Side-chain swaps in a minibinder against a Mucilaginibacter SRPBCC domain protein

The target, an SRPBCC domain-containing protein from Mucilaginibacter: MMINNEMIFTKDLPNKKINVVRDFAAPLADVWAAWTEPELLDQWWAPRPYRAETKIMDFREGGMWIYAMIGPQGDSTLCKELFKTIAVQDRITNAVSFCDEEYKDNPDFPVMYWNKGFEAKGDATTVNIEITFDSEADLQTIISMGFEEGFKMGMGNLDELLAK

The starting binder, of 84 residues: MSEKELLEIVSELIDEILERVDNGDTVYGPPFAQLVKYMKELAKEAKENPEARKRLLKLIEKLKKRNTDFADWVVKRLEKELKK

Predicted complex (target, then binder):
């Protein structure tokens, strides 16, 4: 069975959104686990040379995932995902931000609003993600930092994890 | 930290980030967060110190000539911080 591992990454500035589609050669349950279990997320989420280190995972509507993104020099940033809706093995919506050590949003950085869908395709899984922003300027800020490149690295990391 | 040290740190971070972006690398995360932190401190110093302000305005004019999306973003952010 042939799987297209190419990431489709589409920027739509007038509508203040990014759309991502990526197929993974793993069953829905395995892909879902990789996106929701902190022990798995810590292995693949961060683009190289960074690593993720989960501080808190409260996986429920209204809960949050707090993790440090840590560079090879020990430089780190705290990241926060606030879970809005969770439909198990189907869809997650969440807000993504940088945060301080009290887990409050850092107002110097854009908030991203993610809508992640998971769909079985035989023995494979399609993940589709819509990311929206409060303004076109926020979207441009995010893409100017190589977000697409970092996202692509993360998807490759996930391929490696799922092939274990 | 002196304003000269702040300006040097910001200039080096900008140069490092521009090189990494030119190489197709991501700077989303710690490098970006660190740059924003020091740009705010530099802008604060520039409001209180005329020599620091002159140096910051020179940096801004240099960055405007780079004609890249990232350099344009840095200019807009520094100008925003100076207005606060």

The target site combined a helical stretch around Thr141 and Met145, strands bearing Met69, Thr77 and Phe98, and loops bearing Pro47, Tyr50, Asp108 and Phe109. The binder met it with helices 1, 2 and 4 and the loop preceding helix 2. All structures and binding outcomes here were computed, and none was measured. Each mutant was made from, and compared with, the best design so far, called the template. Swaps always refer to the binder.

1. L18F/V21R/P30S/F32Y. In the binder, Leu18 had no steady contact and Val21 grazed target Ser144. Pro30 lay against target Tyr50, Met69 and residues 75–77, and Phe32 against Phe109, Thr141 and Met145. Predicted binding became much stronger, and this mutant became the template. Binder Arg21, Ser30 and Tyr32 formed hydrogen bonds with target Ser144, Thr77 and Met145 respectively, while Phe18 stayed uninvolved. Arginine's reach and tyrosine's hydroxyl, both finding target backbone, probably contributed.

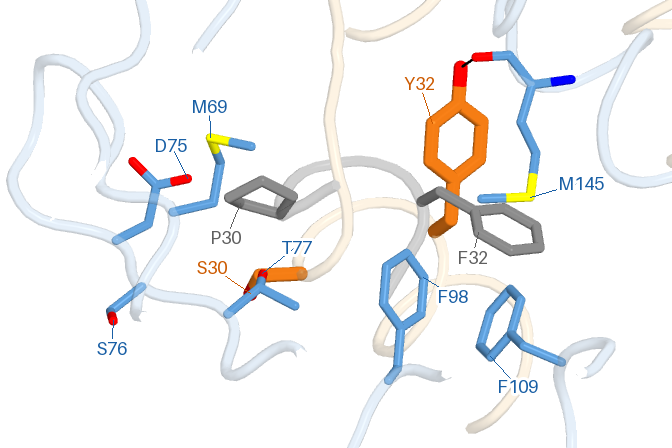
P30S and F32Y near target Thr77, Phe109 and Met145, with old side chains gray, new ones orange and target residues blue. Throughout, dashed lines are the polar contacts of just the one model drawn; the description keeps to bonds found in a majority of the models.

2. Y28I/Y32I/F70N/W73L. Binder Tyr28 had rested on target Tyr50, Met69, Cys79 and Phe98, and Tyr32 on Phe109 and Met145. Phe70 had skimmed target Ser144, and Trp73 had covered Thr141 and Ser144, hydrogen-bonding to the former. The modelled interface deteriorated severely, and no reliable pose emerged. Removing so much aromatic surface at once plausibly left too little to seat the binder.

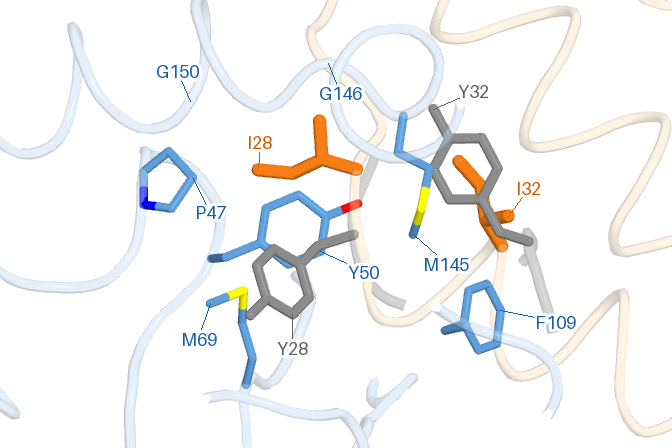
Y28I and Y32I with target Tyr50, Met69, Phe109 and Met145.

3. R21G/R77S. Binder Arg21 had bonded to the backbone of target Ser144, and Arg77 had formed a salt bridge with target Asp108. The modelled interaction got much weaker. Neither replacement kept a steady contact, and binder Asp69 came off target Ser144. Glycine may also have destabilised helix 1, although the two swaps could not be separated.

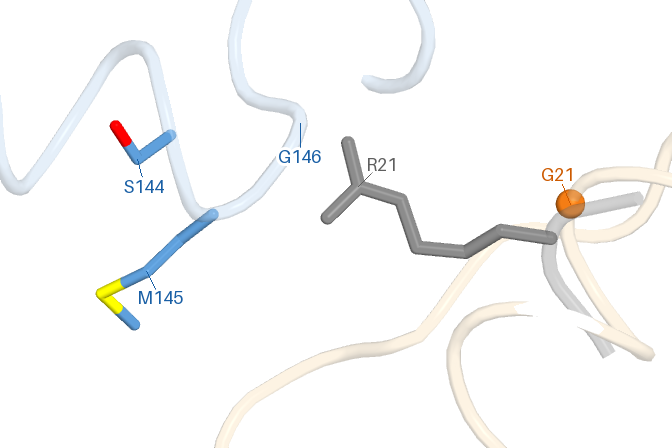
R21G beside target Ser144, Met145 and Gly146.

4. A33V/K40E. Binder Ala33 had touched target Phe109, and Lys40 had paired with target Asp108. Predicted binding was essentially unchanged, so the template stayed. Val33 reached target Phe98 as well, while Glu40 placed a negative charge near Asp108. Better packing may have offset repulsion, or both effects may have been small.

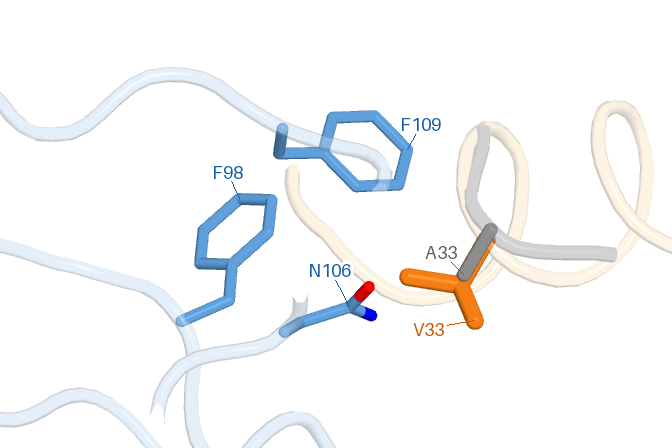
A33V near target Phe98, Asn106 and Phe109.

5. T26Q/Y28D. Binder Thr26 had contacted target Pro47, Met153 and the Arg48 backbone, while Tyr28 lay among Tyr50, Met69, Cys79 and Phe98. The pair was expected to hurt binding. Gln26 left target Met153 for Gly150 and Gly146, and Asp28 lost Cys79 and Phe98 while keeping the backbone bond to Tyr50. A short, charged side chain was probably a poor substitute for a ring in these nonpolar surroundings.

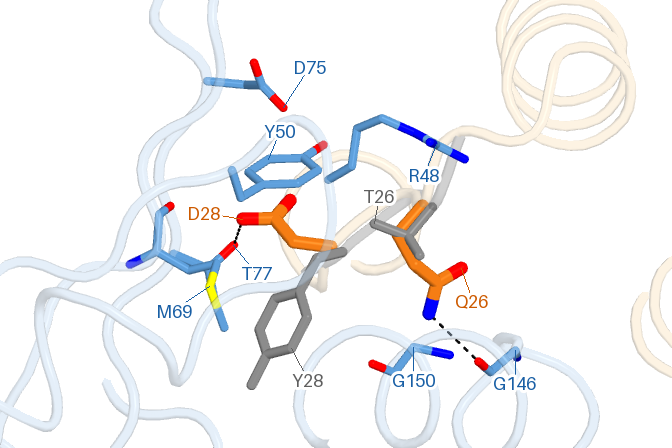
T26Q and Y28D with target Arg48, Tyr50, Met69 and Gly150.

6. G29L/W73S. Binder Gly29 had only brushed target Thr77 and Phe98, whereas Trp73 had packed against Thr141 and Ser144. Predicted binding was far weaker, and the binder could not be placed with confidence. Leucine may have crowded the loop, and serine could not replace the broad indole ring. As in mutant 2, losing Trp73 coincided with losing the pose.

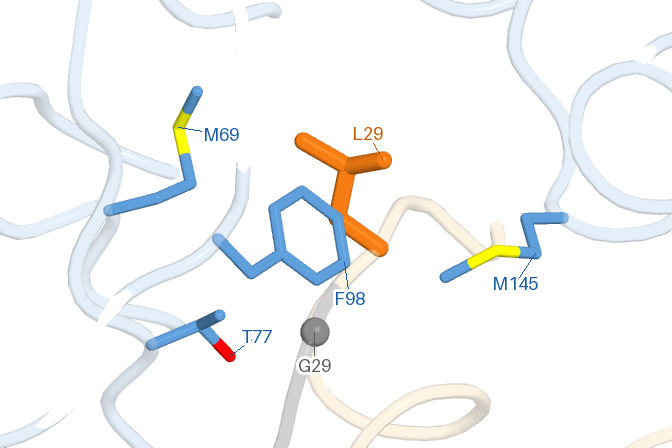
G29L near target Met69, Thr77, Phe98 and Met145.

7. G29T/S30H/P31K/A33L. Binder Gly29 had lain near target Thr77 and Phe98, and the Ser30 backbone had bonded to Thr77. Pro31 had grazed target Tyr50 and Asp75, and Ala33 had touched Phe109. The modelled interface deteriorated sharply. Thr29 met target Phe98 and Leu33 kept Phe109, but His30 lost the Thr77 bond and Lys31 made no steady contact. Binder Arg20 also released target Tyr50. The start of helix 2 apparently could not accommodate these larger residues together.

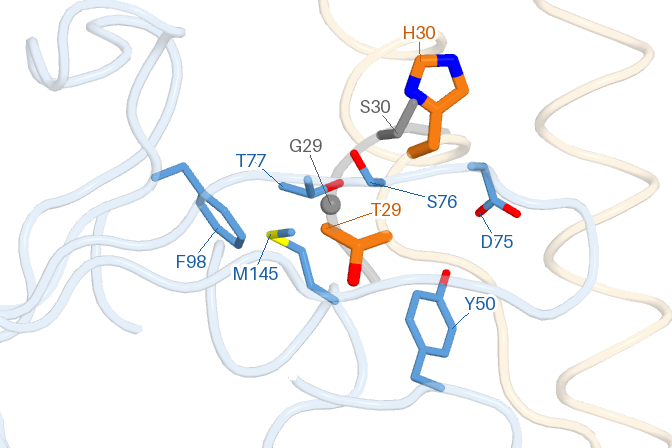
G29T and S30H with target Tyr50, Asp75, Thr77 and Phe98.

8. Y28W/A33V. Binder Tyr28 had contacted target Tyr50, Met69, Cys79 and Phe98, and Ala33 had contacted Phe109. The modelled interaction got stronger, and both swaps entered the template. Trp28 kept the backbone bond to target Tyr50 and stretched from Met69 and Phe98 to Ile142, Met145 and Phe147, while Val33 stayed on Phe109. The larger ring probably filled the hydrophobic pocket better, outweighing a lost salt bridge between binder Asp25 and target Arg48, though it was not tested alone.

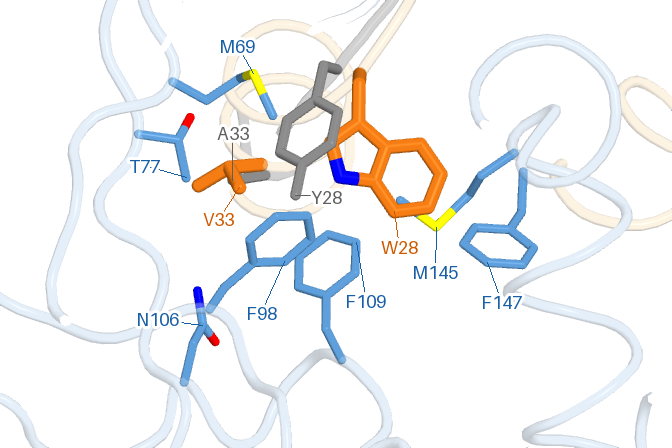
Y28W and A33V among target Met69, Phe98, Phe109, Met145 and Phe147.

9. G29A/S30N/V36I/F70S. Binder Gly29 and Phe70 had made only glancing contacts, Ser30 had engaged target Asp75 and Thr77, and Val36 had rested on Asp108 and Phe109. Predicted binding weakened greatly. Asn30 bonded to target Met69, Asp75 and Thr77, and Ala29 met Phe98. However, Ile36 left target Asp108, Trp28 left Phe98, and Arg20 lost Tyr50. The new hydrogen bonds seemingly came at the expense of the surrounding fit.

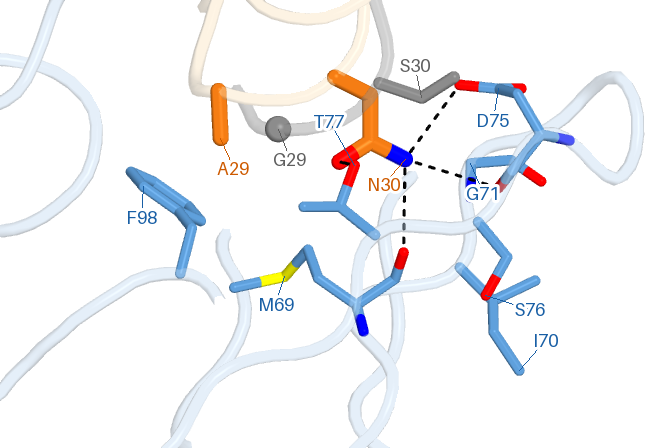
S30N and G29A beside target Met69, Asp75, Thr77 and Phe98.

10. R20E/S30T/Y32F/F70Y. Binder Arg20 had bonded to target Tyr50, Ser30 to Thr77, and Tyr32 to the Met145 backbone, while Phe70 skimmed Ser144. These swaps were expected to hurt. All of those bonds disappeared, as did the backbone bond from binder Trp28 to target Tyr50, and Tyr70 remained marginal. Thr30 packed more widely and bonded to the backbone of target Met69, which apparently did not compensate.

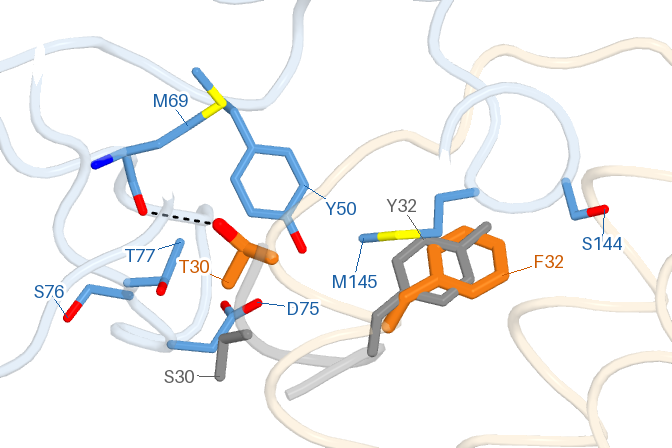
S30T and Y32F with target Tyr50, Met69, Thr77 and Met145.

11. G24Y/T26F/W28Y/D69T. Binder Gly24 had brushed target Met153, and Thr26 had touched Pro47, Gly150, Met153 and the Arg48 backbone. Trp28 had occupied the pocket, and Asp69 had held target Ser144. The modelled interaction got far weaker. Tyr24 found no steady partner, Phe26 added target Tyr50 but lost Arg48, and Thr69 scarcely reached Ser144. Tyr28 gave up target Ile142, Met145 and Phe147, a likely contributor given mutant 8.

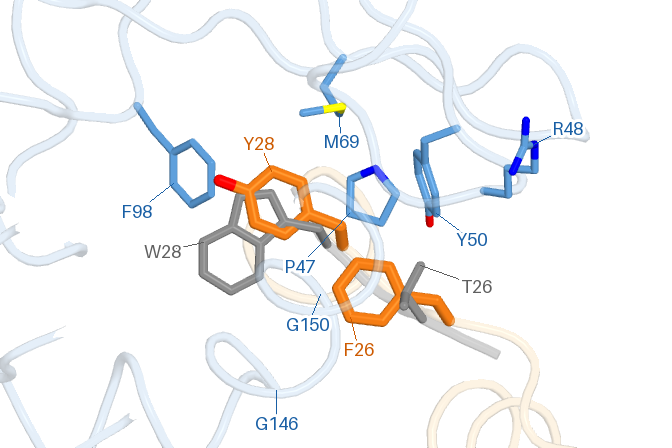
T26F and W28Y near target Pro47, Tyr50, Met69 and Phe98.

12. S30N/P31Y/V33D/F70T. Binder Ser30 had engaged target Asp75 and Thr77, Val33 had sat on Phe109, and Pro31 and Phe70 had been peripheral. Predicted binding fell steeply. Asn30 kept the Thr77 bond, Tyr31 made only light contact, and Thr70 bonded to target Ser144. Asp33 bonded to target Asn106 but brought its charge close to Asp108. An acid against an aromatic ring and beside another acid was probably costly.

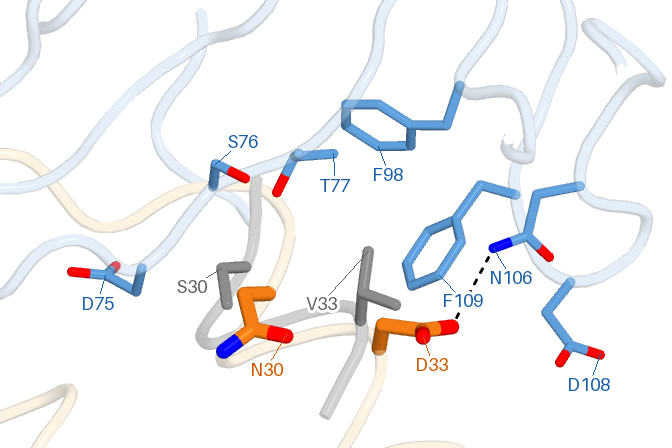
V33D and S30N with target Thr77, Asn106, Asp108 and Phe109.

13. P31M/V36G/D69E/R77K. Binder Pro31 had grazed target Tyr50 and Asp75, Val36 had covered Asp108 and Phe109, Asp69 had held Ser144, and Arg77 had paired with Asp108. The modelled interface deteriorated badly, and the pose shifted. Lys77 preserved the salt bridge and Met31 stayed peripheral, but Gly36 and Glu69 lost their contacts. Binder Arg20 and Arg21 also lost their hydrogen bonds. Removing support on both helices 2 and 4 may have let the binder slide.

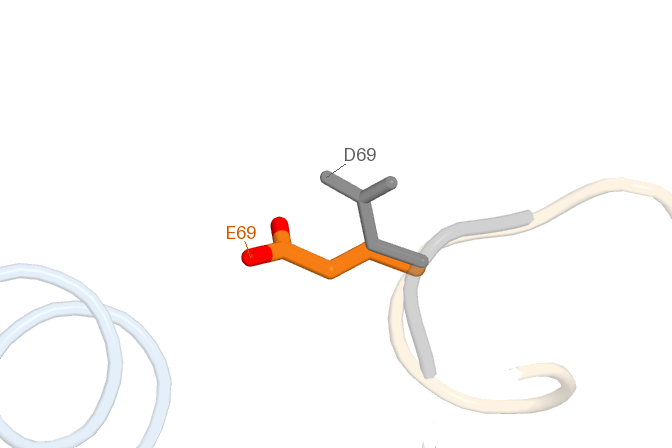
D69E, with the old binder laid onto the new pose and no target residue close enough to be drawn.

14. Y32F/V33I/K40D/F70L. Binder Tyr32 had bonded to the target Met145 backbone, Val33 had touched Phe109, Lys40 had paired with Asp108, and Phe70 had grazed Ser144. The combination was expected to hurt considerably. Phe32 kept its packing without the bond, Ile33 added target Thr77, Asp40 faced the like charge of Asp108, and Leu70 lost contact. Since an acid at position 40 had been tolerated in mutant 4, the missing hydroxyl was a plausible contributor, as in mutant 10.

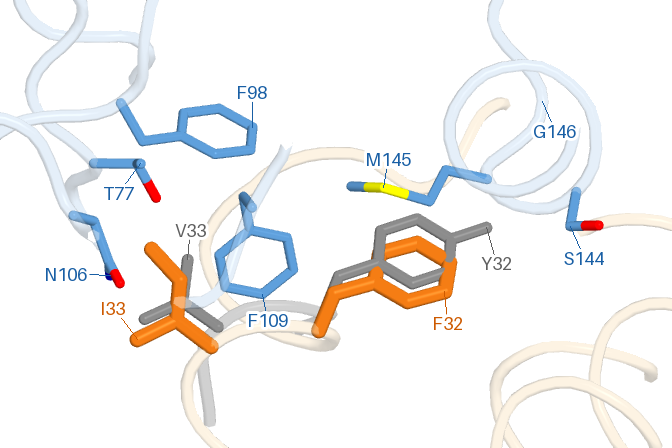
Y32F and V33I near target Thr77, Phe109 and Met145.

15. L13I/T26V/G29A/R77V. Binder Leu13 had no steady contact, and Thr26 had lain on target Pro47, Gly150 and Met153 while bonding to the Arg48 backbone. Gly29 had brushed target Thr77 and Phe98, and Arg77 had paired with Asp108. Predicted binding was stronger, and all four swaps passed into the template. Val26 retained threonine's packing, Ala29 met target Met69 and Phe98, and Trp28 traded Phe98 and Met145 for Pro47, Tyr50 and Gly150. Neither Ile13 nor Val77 held the target. Snugger nonpolar packing in the loop may have outweighed the lost polar bonds, although G29A had also appeared in the much weaker mutant 9.

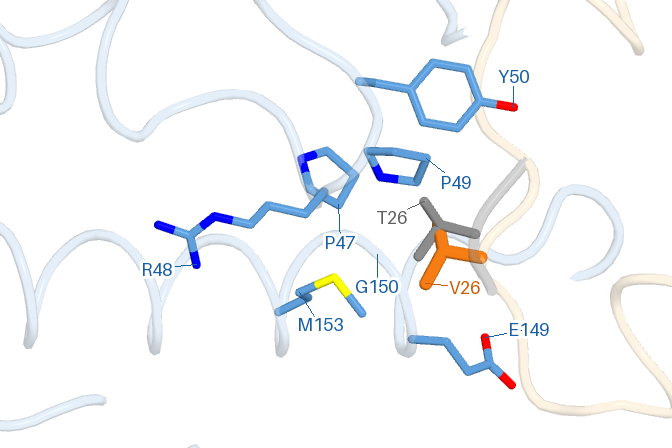
T26V against target Pro47, Arg48, Gly150 and Met153.

16. R21K/V26Q/D69E/F70W. Binder Arg21 and Asp69 had both bonded to target Ser144, Phe70 had skimmed it, and Val26 had rested on Pro47, Gly150 and Met153. The modelled interaction got much weaker. Lys21 and Trp70 only grazed the target, Glu69 turned to Gln140, and both Gln26 and Trp28 lost Gly150. Similar charge evidently did not preserve the geometry needed around target Ser144.

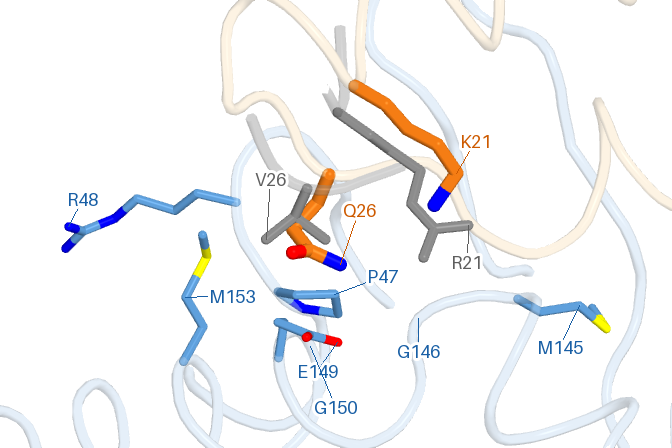
V26Q and R21K with target Pro47, Met145, Glu149 and Met153.

The best design overall was mutant 15, which combined the swaps of mutants 1, 8 and 15. Its interface was modelled with confidence, and its predicted binding was far stronger than that of the starting binder.

Its sequence: MSEKELLEIVSEIIDEIFERRDNGDVVWASPYVQLVKYMKELAKEAKENPEARKRLLKLIEKLKKRNTDFADWVVKVLEKELKK

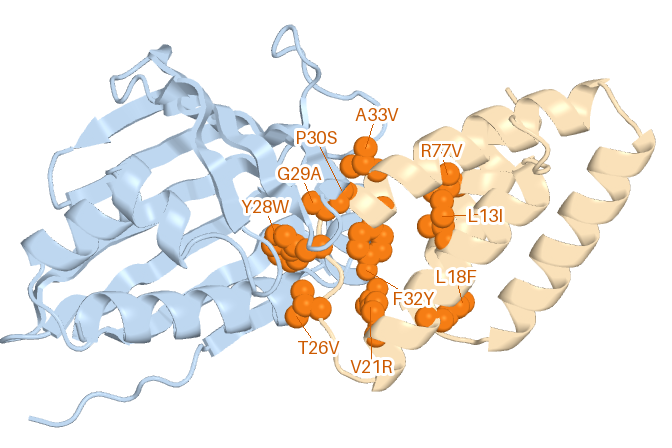
The whole final complex, with the target pale blue, the binder pale orange and side chains that differ from the start as orange spheres.

Because swaps always came in groups, preferences at single positions remained inferences. The predictions favored a hydrophobic binder loop, with compact Val26 on target Pro47, Gly150 and Met153, large Trp28 among Tyr50, Met69 and Phe147, and nothing bigger than alanine at position 29. On helix 2 they favored a small Ser30 by target Asp75 and Thr77, the Tyr32 hydroxyl at the Met145 backbone, and valines at 33 and 36 over Phe109. Binder Arg20 secured target Tyr50, while Arg21, Asp69 and Trp73 held the helix around Thr141 and Ser144. Individual salt bridges to target Asp108 appeared dispensable. The predictions disfavored smaller residues at binder positions 28 and 73, bulk at 29–31, glutamine at 26, an acid at 33, and even conservative swaps that gave up the hydrogen bonds of Arg21, Tyr32 or Asp69.